Redesigning a helical minibinder against a DNA methyltransferase domain

The target was a gammaproteobacterial protein containing the N-terminal domain of an N6 adenine-specific DNA methyltransferase. All structures and changes in binding described here came from computation, not experiment.

Target sequence: MNKQQLAAKIWESANQMRSKIEANEYKDYILGFIFYKYLSDQLVQFVTKEGMTSEDIKALAENDTETVEYIQNNLGYFIACDNLFSTWIDPTSDFDESNVRDALSAFSRLISPTYKKLFEGIFTTLETGLSKLGESAGKRTKAISDLLHLMGFEHQWNRKQR

Starting binder: NSDEEDDRLLEILDFASEVLLDVLEEIEKDEDADDEEAIELVESLREGIRDLEEVKEELRERFDNDDDEDPQVLFVKVFKRLFRGGRRR

In silico complex, binder last:
């Protein structure tokens, strides 16, 4: 599926919902997911530079308080492996809409106290509006998945430039 | 904070504009999307693209001014303003 076909699928989903979703909410969903991707990728870059292997990254979990605090002290936030953007778009994962809802909730809980003012509230519209993206869990998962995969073209675009 | 990190942050803003533009172009092709709600969505996406350009230019200028502030903190501050387009009533 190419980028234009994916954008058309995203519009089809938005078109079904446009009487239920305000124009600024829809734009904020797109920007919110792009920003989450940025934070997710930034964390992966940081821990990779610190020497974590792929296996170490797979072990990133909220209950490992020592690792969570280390990352929070350096980045101001923490994202567990299950909540990484790369996990969501991995074709072998069992992605559904609840993964996003759980991840945004966990992000809010895992902001460092020092950075709370900087990050607080940034995903509020997205977190509270996920239910508006479709009438059923299956439709919401599809709409979100299509949007995430459009954003995955950033990775492909960067490869062309290098 | 290196020039590579600054460029990467600006590229994220360019990518965000590209995503909004891709969706906008699909709406404009749809002949049935001529109602008030579709028009408002198109205008919201256009405003978002303009806001992204303004934020990008502001960020570029602040990077050039030898500001001691962490580029990531600056980026988060300016990106966060995109969610609060308070010029709308």
């Amino acid at each position: 599926m190419n980028k234009q076909q994916l954008a058309a699928k995203i519009w089809e989903s938005a078109n079904q919902m446009r009487s239920k979703i305000e124009a600024n909410e829809y734009k904020d969903y797109i920007l919110g997911f792009i920003f989450y991707k940025y934070l997710s990728d930034q964390l992966v870059q940081f821990v990779t530079k610190e020497g974590m292997t792929s296996e170490d990254i797979k072990a990133l979990a909220e209950n490992d308080t020592e690792t969570v605090e280390y990352i929070q002290n350096n980045l101001g936030y923490f994202i567990a492996c299950d909540n990484l953007f790369s996990t969501w778009i991995d074709p072998t994962s069992d992605f559904d809409e609840s993964n996003v809802r759980d991840a945004l909730s966990a992000f809010s809980r895992l902001i460092s106290p020092t950075y709370k003012k900087l990050f607080e509230g940034i995903f509020t519209t997205l977190e509270t509006g996920l239910s508006k993206l479709g009438e059923s869990a299956g439709k919401r998962t599809k709409a979100i998945s299509d949007l995430l995969h459009l954003m995955g073209f950033e990775h492909q675009w960067n490869r062309k430039q290098r | 904070n290196s020039d590579e990190e600054d460029d990467r942050l600006l590229e994220i803003l360019d990518f965000a504009s590209e995503v909004l533009l891709d969706v906008l172009e699909e709406i404009e092709k749809d002949e049935d999307a001529d109602d008030e709600e579709a028009i408002e969505l198109v205008e919201s996406l256009r405003e978002g693209i303009r806001d992204l350009e303004e934020v990008k230019e502001e960020l570029r200028e602040r990077f050039d001014n030898d500001d001691d502030e962490d580029p990531q903190v600056l980026f988060v501050k300016v990106f966060k303003r995109l969610f609060r387009g308070g010029r709308r009533r």

The 89-residue binder lay against the target with three helices. The first ran past target Tyr38, Ile34 and Trp11, the second met target Trp11, Arg18 and Ala23, and the third covered target Leu31, Phe35, Leu118 and Phe119. Each step changed binder residues in the running best, initially this design.

1. The first step put alanine in place of Ile27, which touched target Trp11, and methionine in place of Phe79, which lay on target Leu31 and Phe35. In the model, the pair appeared to enhance binding, and it became the running best. Ala27 still met Trp11, now joined by binder Val23 and Val42, while Met79 left Leu31 and reached target Ile122 and Phe123. A smaller side chain may have let the helices settle around the tryptophan, and a flexible one may have fitted the hydrophobic patch better; their effects were not separated.

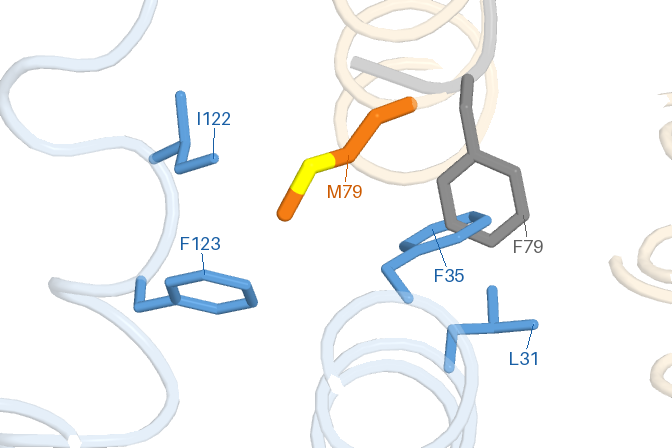
Methionine in place of Phe79 near target Leu31, Phe35, Ile122 and Phe123, with the old side chain gray, the new one orange and target residues blue. These views use one predicted model apiece and draw its polar contacts as dashes; the text counts only contacts that most of the models share.

2. Next came aspartate in place of Glu18 and lysine in place of Asp22, both on helix 1 near target Glu154. Asp22 also formed a salt bridge with target Lys3. There was reason to expect neither stronger nor weaker binding, so the running best stood. Lys22 paired with Glu154 but sat close to Lys3, apparently exchanging one attraction and one repulsion for another of each. Asp18 still faced a like charge.

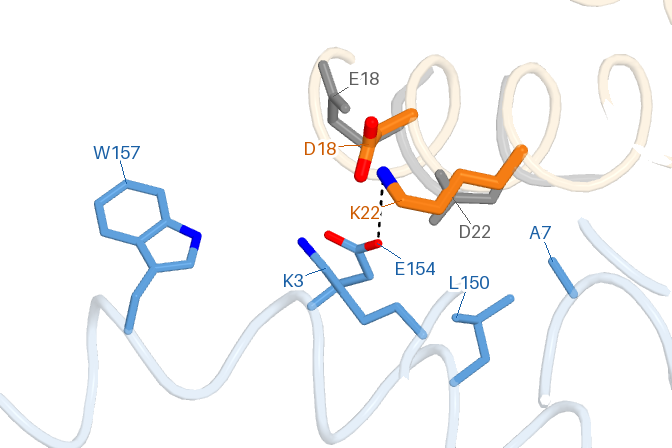
Lysine in place of Asp22 and aspartate in place of Glu18, near target Lys3 and Glu154.

3. This step tried histidine in place of Ala16, which rested on target Ile34, and tryptophan in place of Gly48, which grazed target Lys27 from helix 2. The binder was predicted to hold the target far less firmly, and both changes were dropped. His16 kept Ile34 and Trp48 lay across target Lys27, Ile30 and Leu31, but helix 1 lost its links to target Gln45 and Lys49. Added bulk at either site may have pushed the binder out of position.

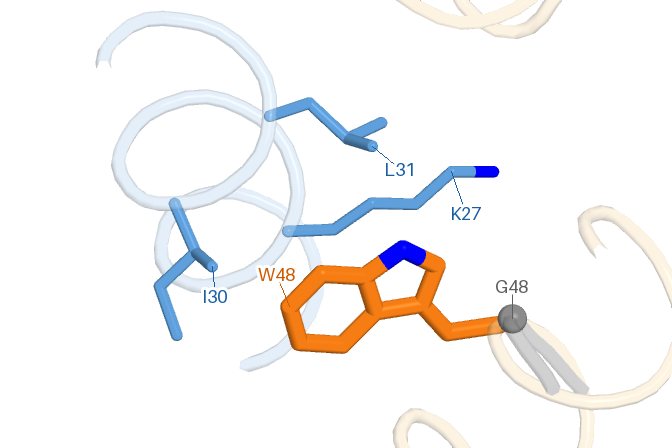
Tryptophan in place of Gly48, with target Lys27, Ile30 and Leu31.

4. Methionine went in place of Phe15, which touched target Ile34, Lys37, Met151, Glu154 and His155, and isoleucine in place of Phe83, a loop residue on target Asp28, Leu31, Gly32 and Phe35. With these installed, the design was predicted to be a superior binder and became the running best. Met15 gave up only Glu154 and Ile83 only Gly32, while binder Leu13 gained target Phe35 and binder Val19 gained target Met151. Replacing one or both rigid rings perhaps let neighbors pack more closely.

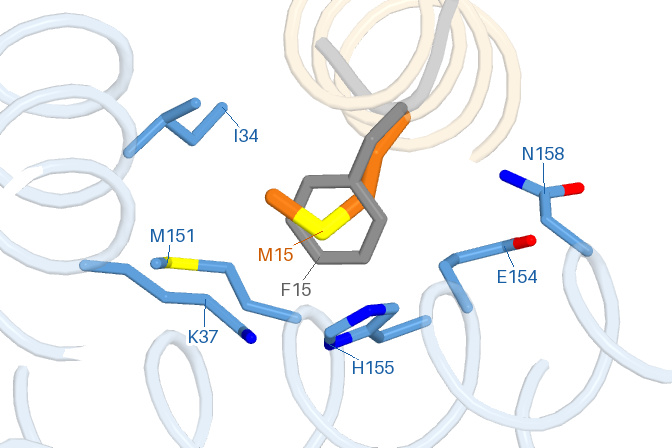
Methionine in place of Phe15, among target Ile34, Lys37, Met151, Glu154 and His155.

5. Glutamate was put in place of Asp35, a loop residue paired with target Arg18, and valine in place of Ala38, at the fringe of target Trp11, Asn15 and Arg18. Set against the running best, the variant was indistinguishable in predicted binding and was not kept. Glu35 preserved the salt bridge and Val38 packed against Trp11 and Arg18, but binder Asp30 and Val42 lost their packing on Trp11, suggesting that contact was merely redistributed.

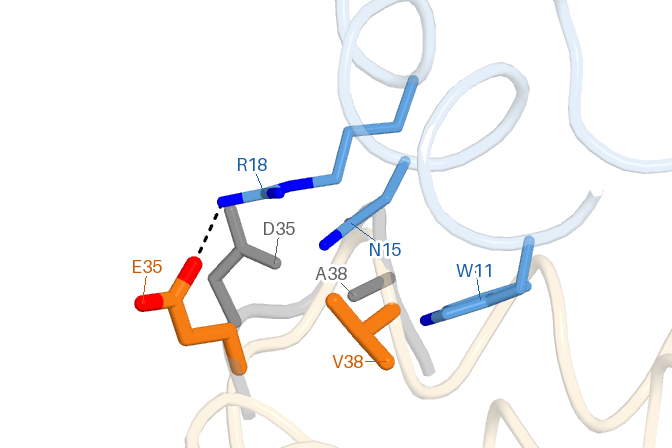
Valine in place of Ala38 and glutamate in place of Asp35, beside target Trp11, Asn15 and Arg18.

6. The changes here were arginine in place of Leu41, which packed against target Trp11 and Ala14, and histidine in place of Leu82, which met target Phe35 from helix 3. As modeled, they appeared to impair binding severely and were discarded. Arg41 retained only Trp11, and His82 left Phe35, making a backbone hydrogen bond to target Lys27. Polar groups probably suited one or both of these hydrophobic sites poorly.

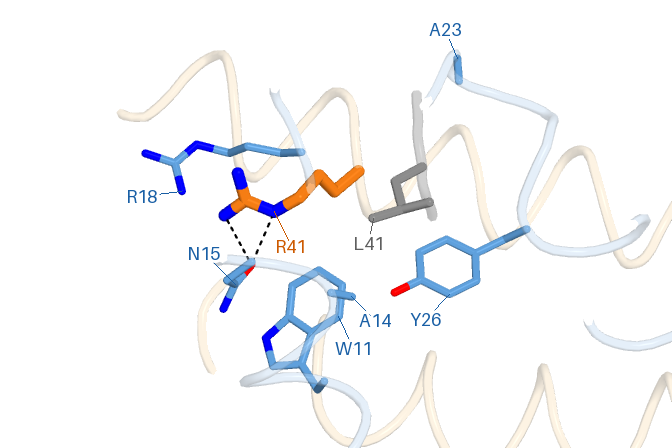
Arginine in place of Leu41, near target Trp11, Ala14 and Arg18.

7. Valine was tried in place of Leu41, against target Trp11 and Ala14, with isoleucine in place of Gln72. This helix 3 glutamine hydrogen-bonded to target Gln42 and the backbone of target Leu75, and touched target Tyr115 and Phe119. Weaker binding was expected, and the running best stayed. Val41 met target Trp11 and Ala23. Ile72 kept the aromatic contacts but could form neither hydrogen bond, a plausible cost, although the shorter valine may have contributed.

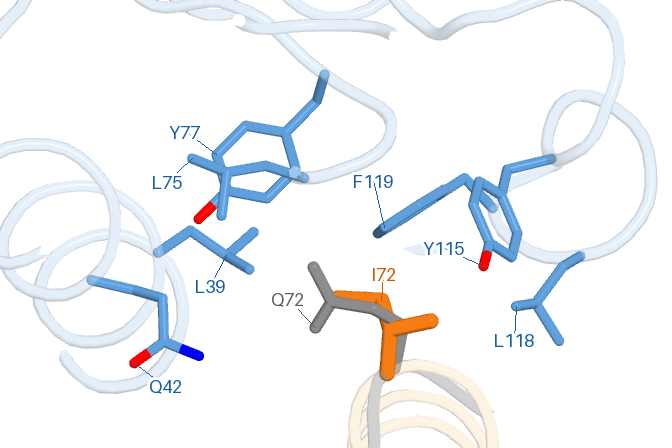
Isoleucine in place of Gln72, with target Gln42, Leu75, Tyr115 and Phe119.

8. On helix 2, alanine went in place of Glu40, which scarcely reached target Ala23, and isoleucine in place of Leu41, the neighbor of target Trp11 and Ala14. The binder was computed to hold the target just as firmly, and neither change was adopted. Ala40 remained peripheral, and Ile41 touched target Trp11 and Arg18. A hydrophobic side chain of leucine's size evidently served about as well.

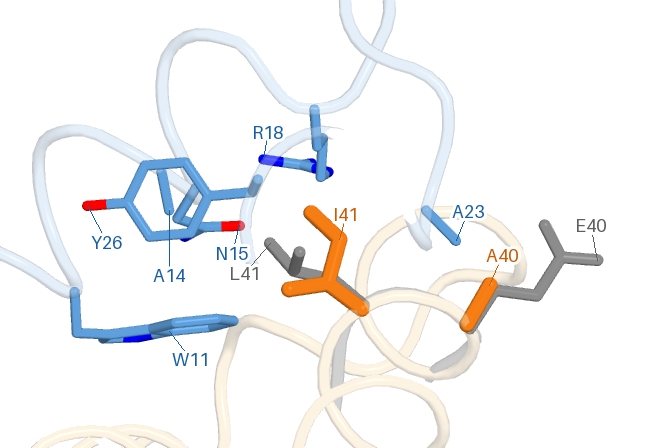
Isoleucine in place of Leu41 and alanine in place of Glu40, near target Trp11, Arg18 and Ala23.

9. This step placed alanine in place of Gly48, just within reach of target Lys27, and isoleucine in place of Val76, which sat on target Leu118 and Phe119. The result was predicted to be an inferior binder and was set aside. Ala48 packed against Lys27 and Ile76 added target Phe35, yet binder Glu4 lost its salt bridge to target Lys49. As in step 3, enlarging position 48 may have shifted the binder, though the accompanying change could equally be responsible.

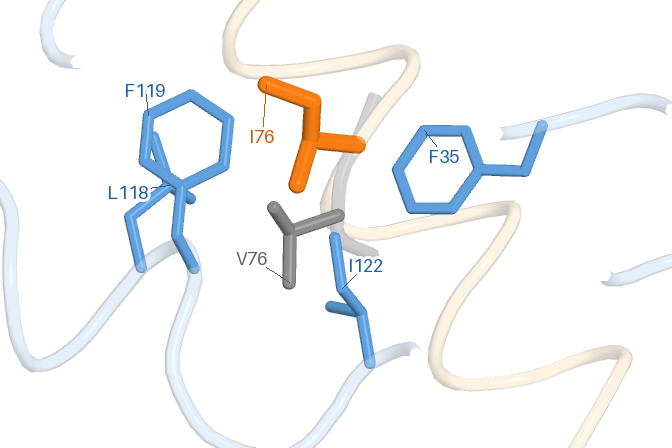
Isoleucine in place of Val76, among target Phe35, Leu118, Phe119 and Ile122.

10. Serine was put in place of Glu18, which lay against target Glu154, and lysine in place of Arg84, a loop residue brushing target Asp28. Predicted binding matched that of the running best, which was retained. Ser18 still touched Glu154 without the like charge, and Lys84 stayed marginal. The repulsion may have cost little, or its relief was offset when binder Asp30 lost its hydrogen bond to target Trp11.

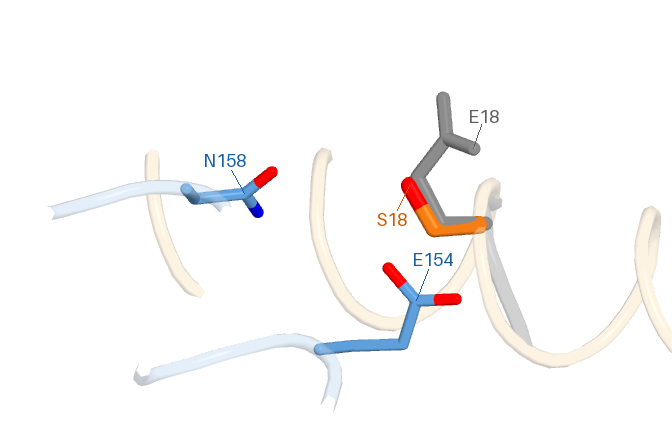
Serine in place of Glu18, beside target Glu154 and Asn158.

11. Helix 1 received isoleucine in place of Leu13, which touched target Phe35, and isoleucine in place of Val23, which touched target Ile10 and Trp11. The modeled changes appeared to leave binding unaffected and were not carried forward. Ile13 made no lasting contact, while Ile23 kept both partners. The contact between Leu13 and Phe35 therefore seemed dispensable.

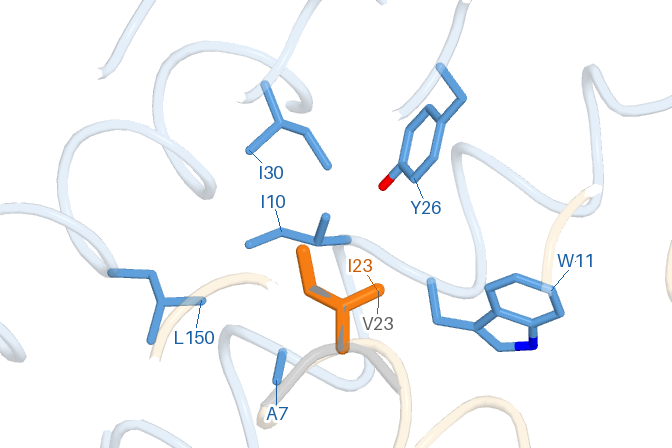
Isoleucine in place of Val23, with target Ile10 and Trp11.

12. Threonine went in place of Glu26, which lay over target Ala7 and Ala8, and tryptophan in place of Leu45, which only skimmed target Trp11. There was reason to expect binding of about the same strength, and the running best remained. Thr26 met target Ala8 and Trp11, and Trp45 reached target Ile30. Helix 2 apparently had room for a large ring here but gained little from it.

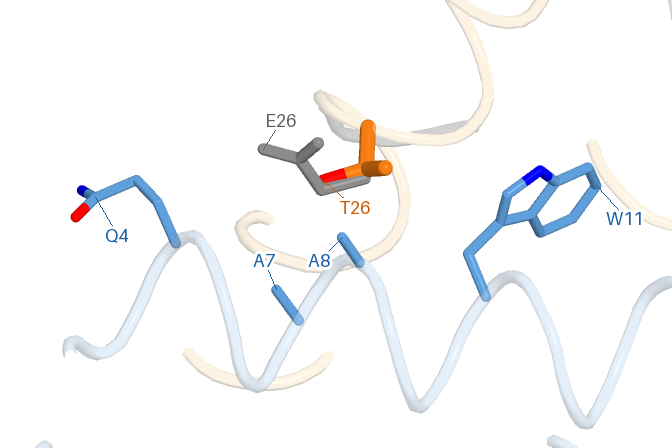
Threonine in place of Glu26, near target Ala7, Ala8 and Trp11.

13. Phenylalanine was tried in place of Leu20, on target Ile30, and asparagine in place of Asp22, which paired with target Lys3 and lay near target Leu150 and Glu154. The binder was predicted to hold on just as firmly, and the pair was not kept. Phe20 added target Lys27 and Leu31, while Asn22 traded the salt bridge for a hydrogen bond to Glu154. As in step 2, position 22 seemed to accept either polar partner.

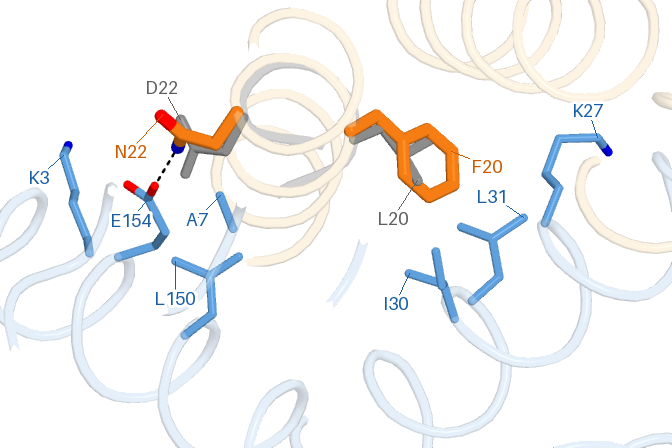
Asparagine in place of Asp22 and phenylalanine in place of Leu20, with target Lys3, Lys27, Ile30, Leu31 and Glu154.

14. Methionine went in place of Ala27, against target Trp11, and tryptophan in place of Leu82, against target Phe35. The design was predicted to be a greatly inferior binder and was rejected. Met27 still touched Trp11, but Trp82 left Phe35 and hardly engaged the target, and helix 1 lost its links to target Gln45 and Lys49. Losing the leucine may have mattered, as in step 6, but so may restoring bulk at position 27.

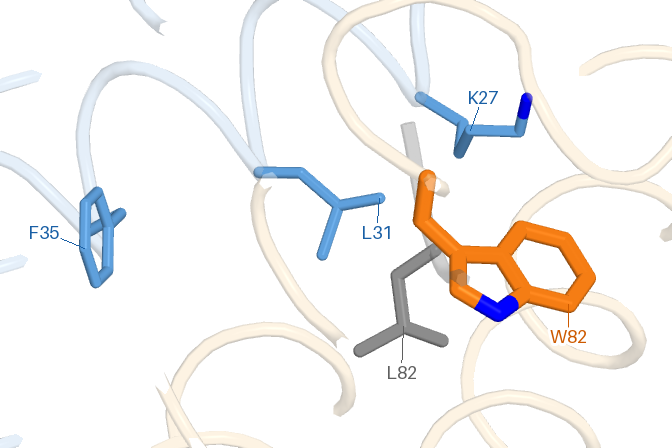
Tryptophan in place of Leu82, near target Lys27, Leu31 and Phe35.

15. Isoleucine was again put in place of Leu41, on target Trp11 and Ala14, now with proline in place of Asp70, a loop residue hydrogen-bonded to target Tyr115. Against the running best, computed binding was indistinguishable, and neither change was retained. Ile41 met target Trp11, Arg18 and Ala23. Pro70 had no steady partner and binder Gln72 lost its bond to target Gln42, so neither hydrogen bond seemed essential.

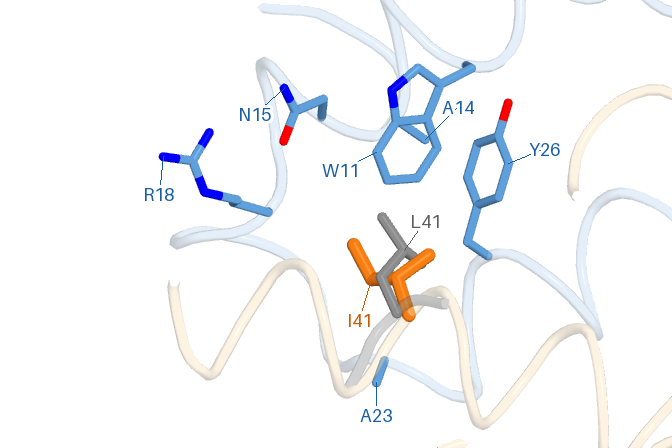
Isoleucine in place of Leu41, with target Trp11, Ala14, Arg18 and Ala23.

The best design overall was that of step 4, carrying Met15, Ala27, Met79 and Ile83. It was predicted to bind better than the starting design, with a confidently modeled interface.

Final binder: NSDEEDDRLLEILDMASEVLLDVLEEAEKDEDADDEEAIELVESLREGIRDLEEVKEELRERFDNDDDEDPQVLFVKVMKRLIRGGRRR

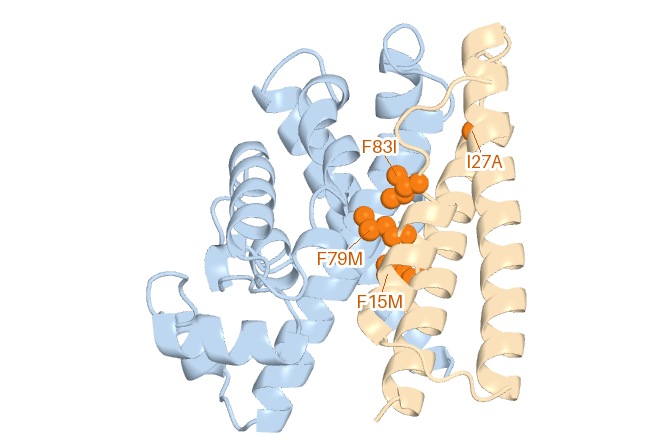
The final complex, with the target pale blue, the binder pale orange and the side chains that differ from the start as orange spheres.

The predictions favored hydrophobic side chains of moderate size over two target surfaces. Around target Trp11, these were binder Val23, a small Ala27, Val42, and leucine or isoleucine at 41. Across target Leu31, Ile34, Phe35, Phe119 and Ile122, they were flexible methionines at 15 and 79, together with Ala16, Val76, Leu82 and Ile83. Polar contacts framed this core: binder Gln72 bonded to the backbone of target Leu75, and the salt bridge from binder Glu4 to target Lys49 vanished in most of the variants predicted to be weaker. Binder positions 18, 22, 26 and 40 tolerated substitution without predicted gain.

Because changes came in pairs, the cautions are tentative. The predictions disfavored designs that enlarged positions 16, 27, 48 or 76, put arginine or valine at 41, removed the amide at 72, or replaced Leu82 with histidine or tryptophan. They rewarded a close fit more than added bulk.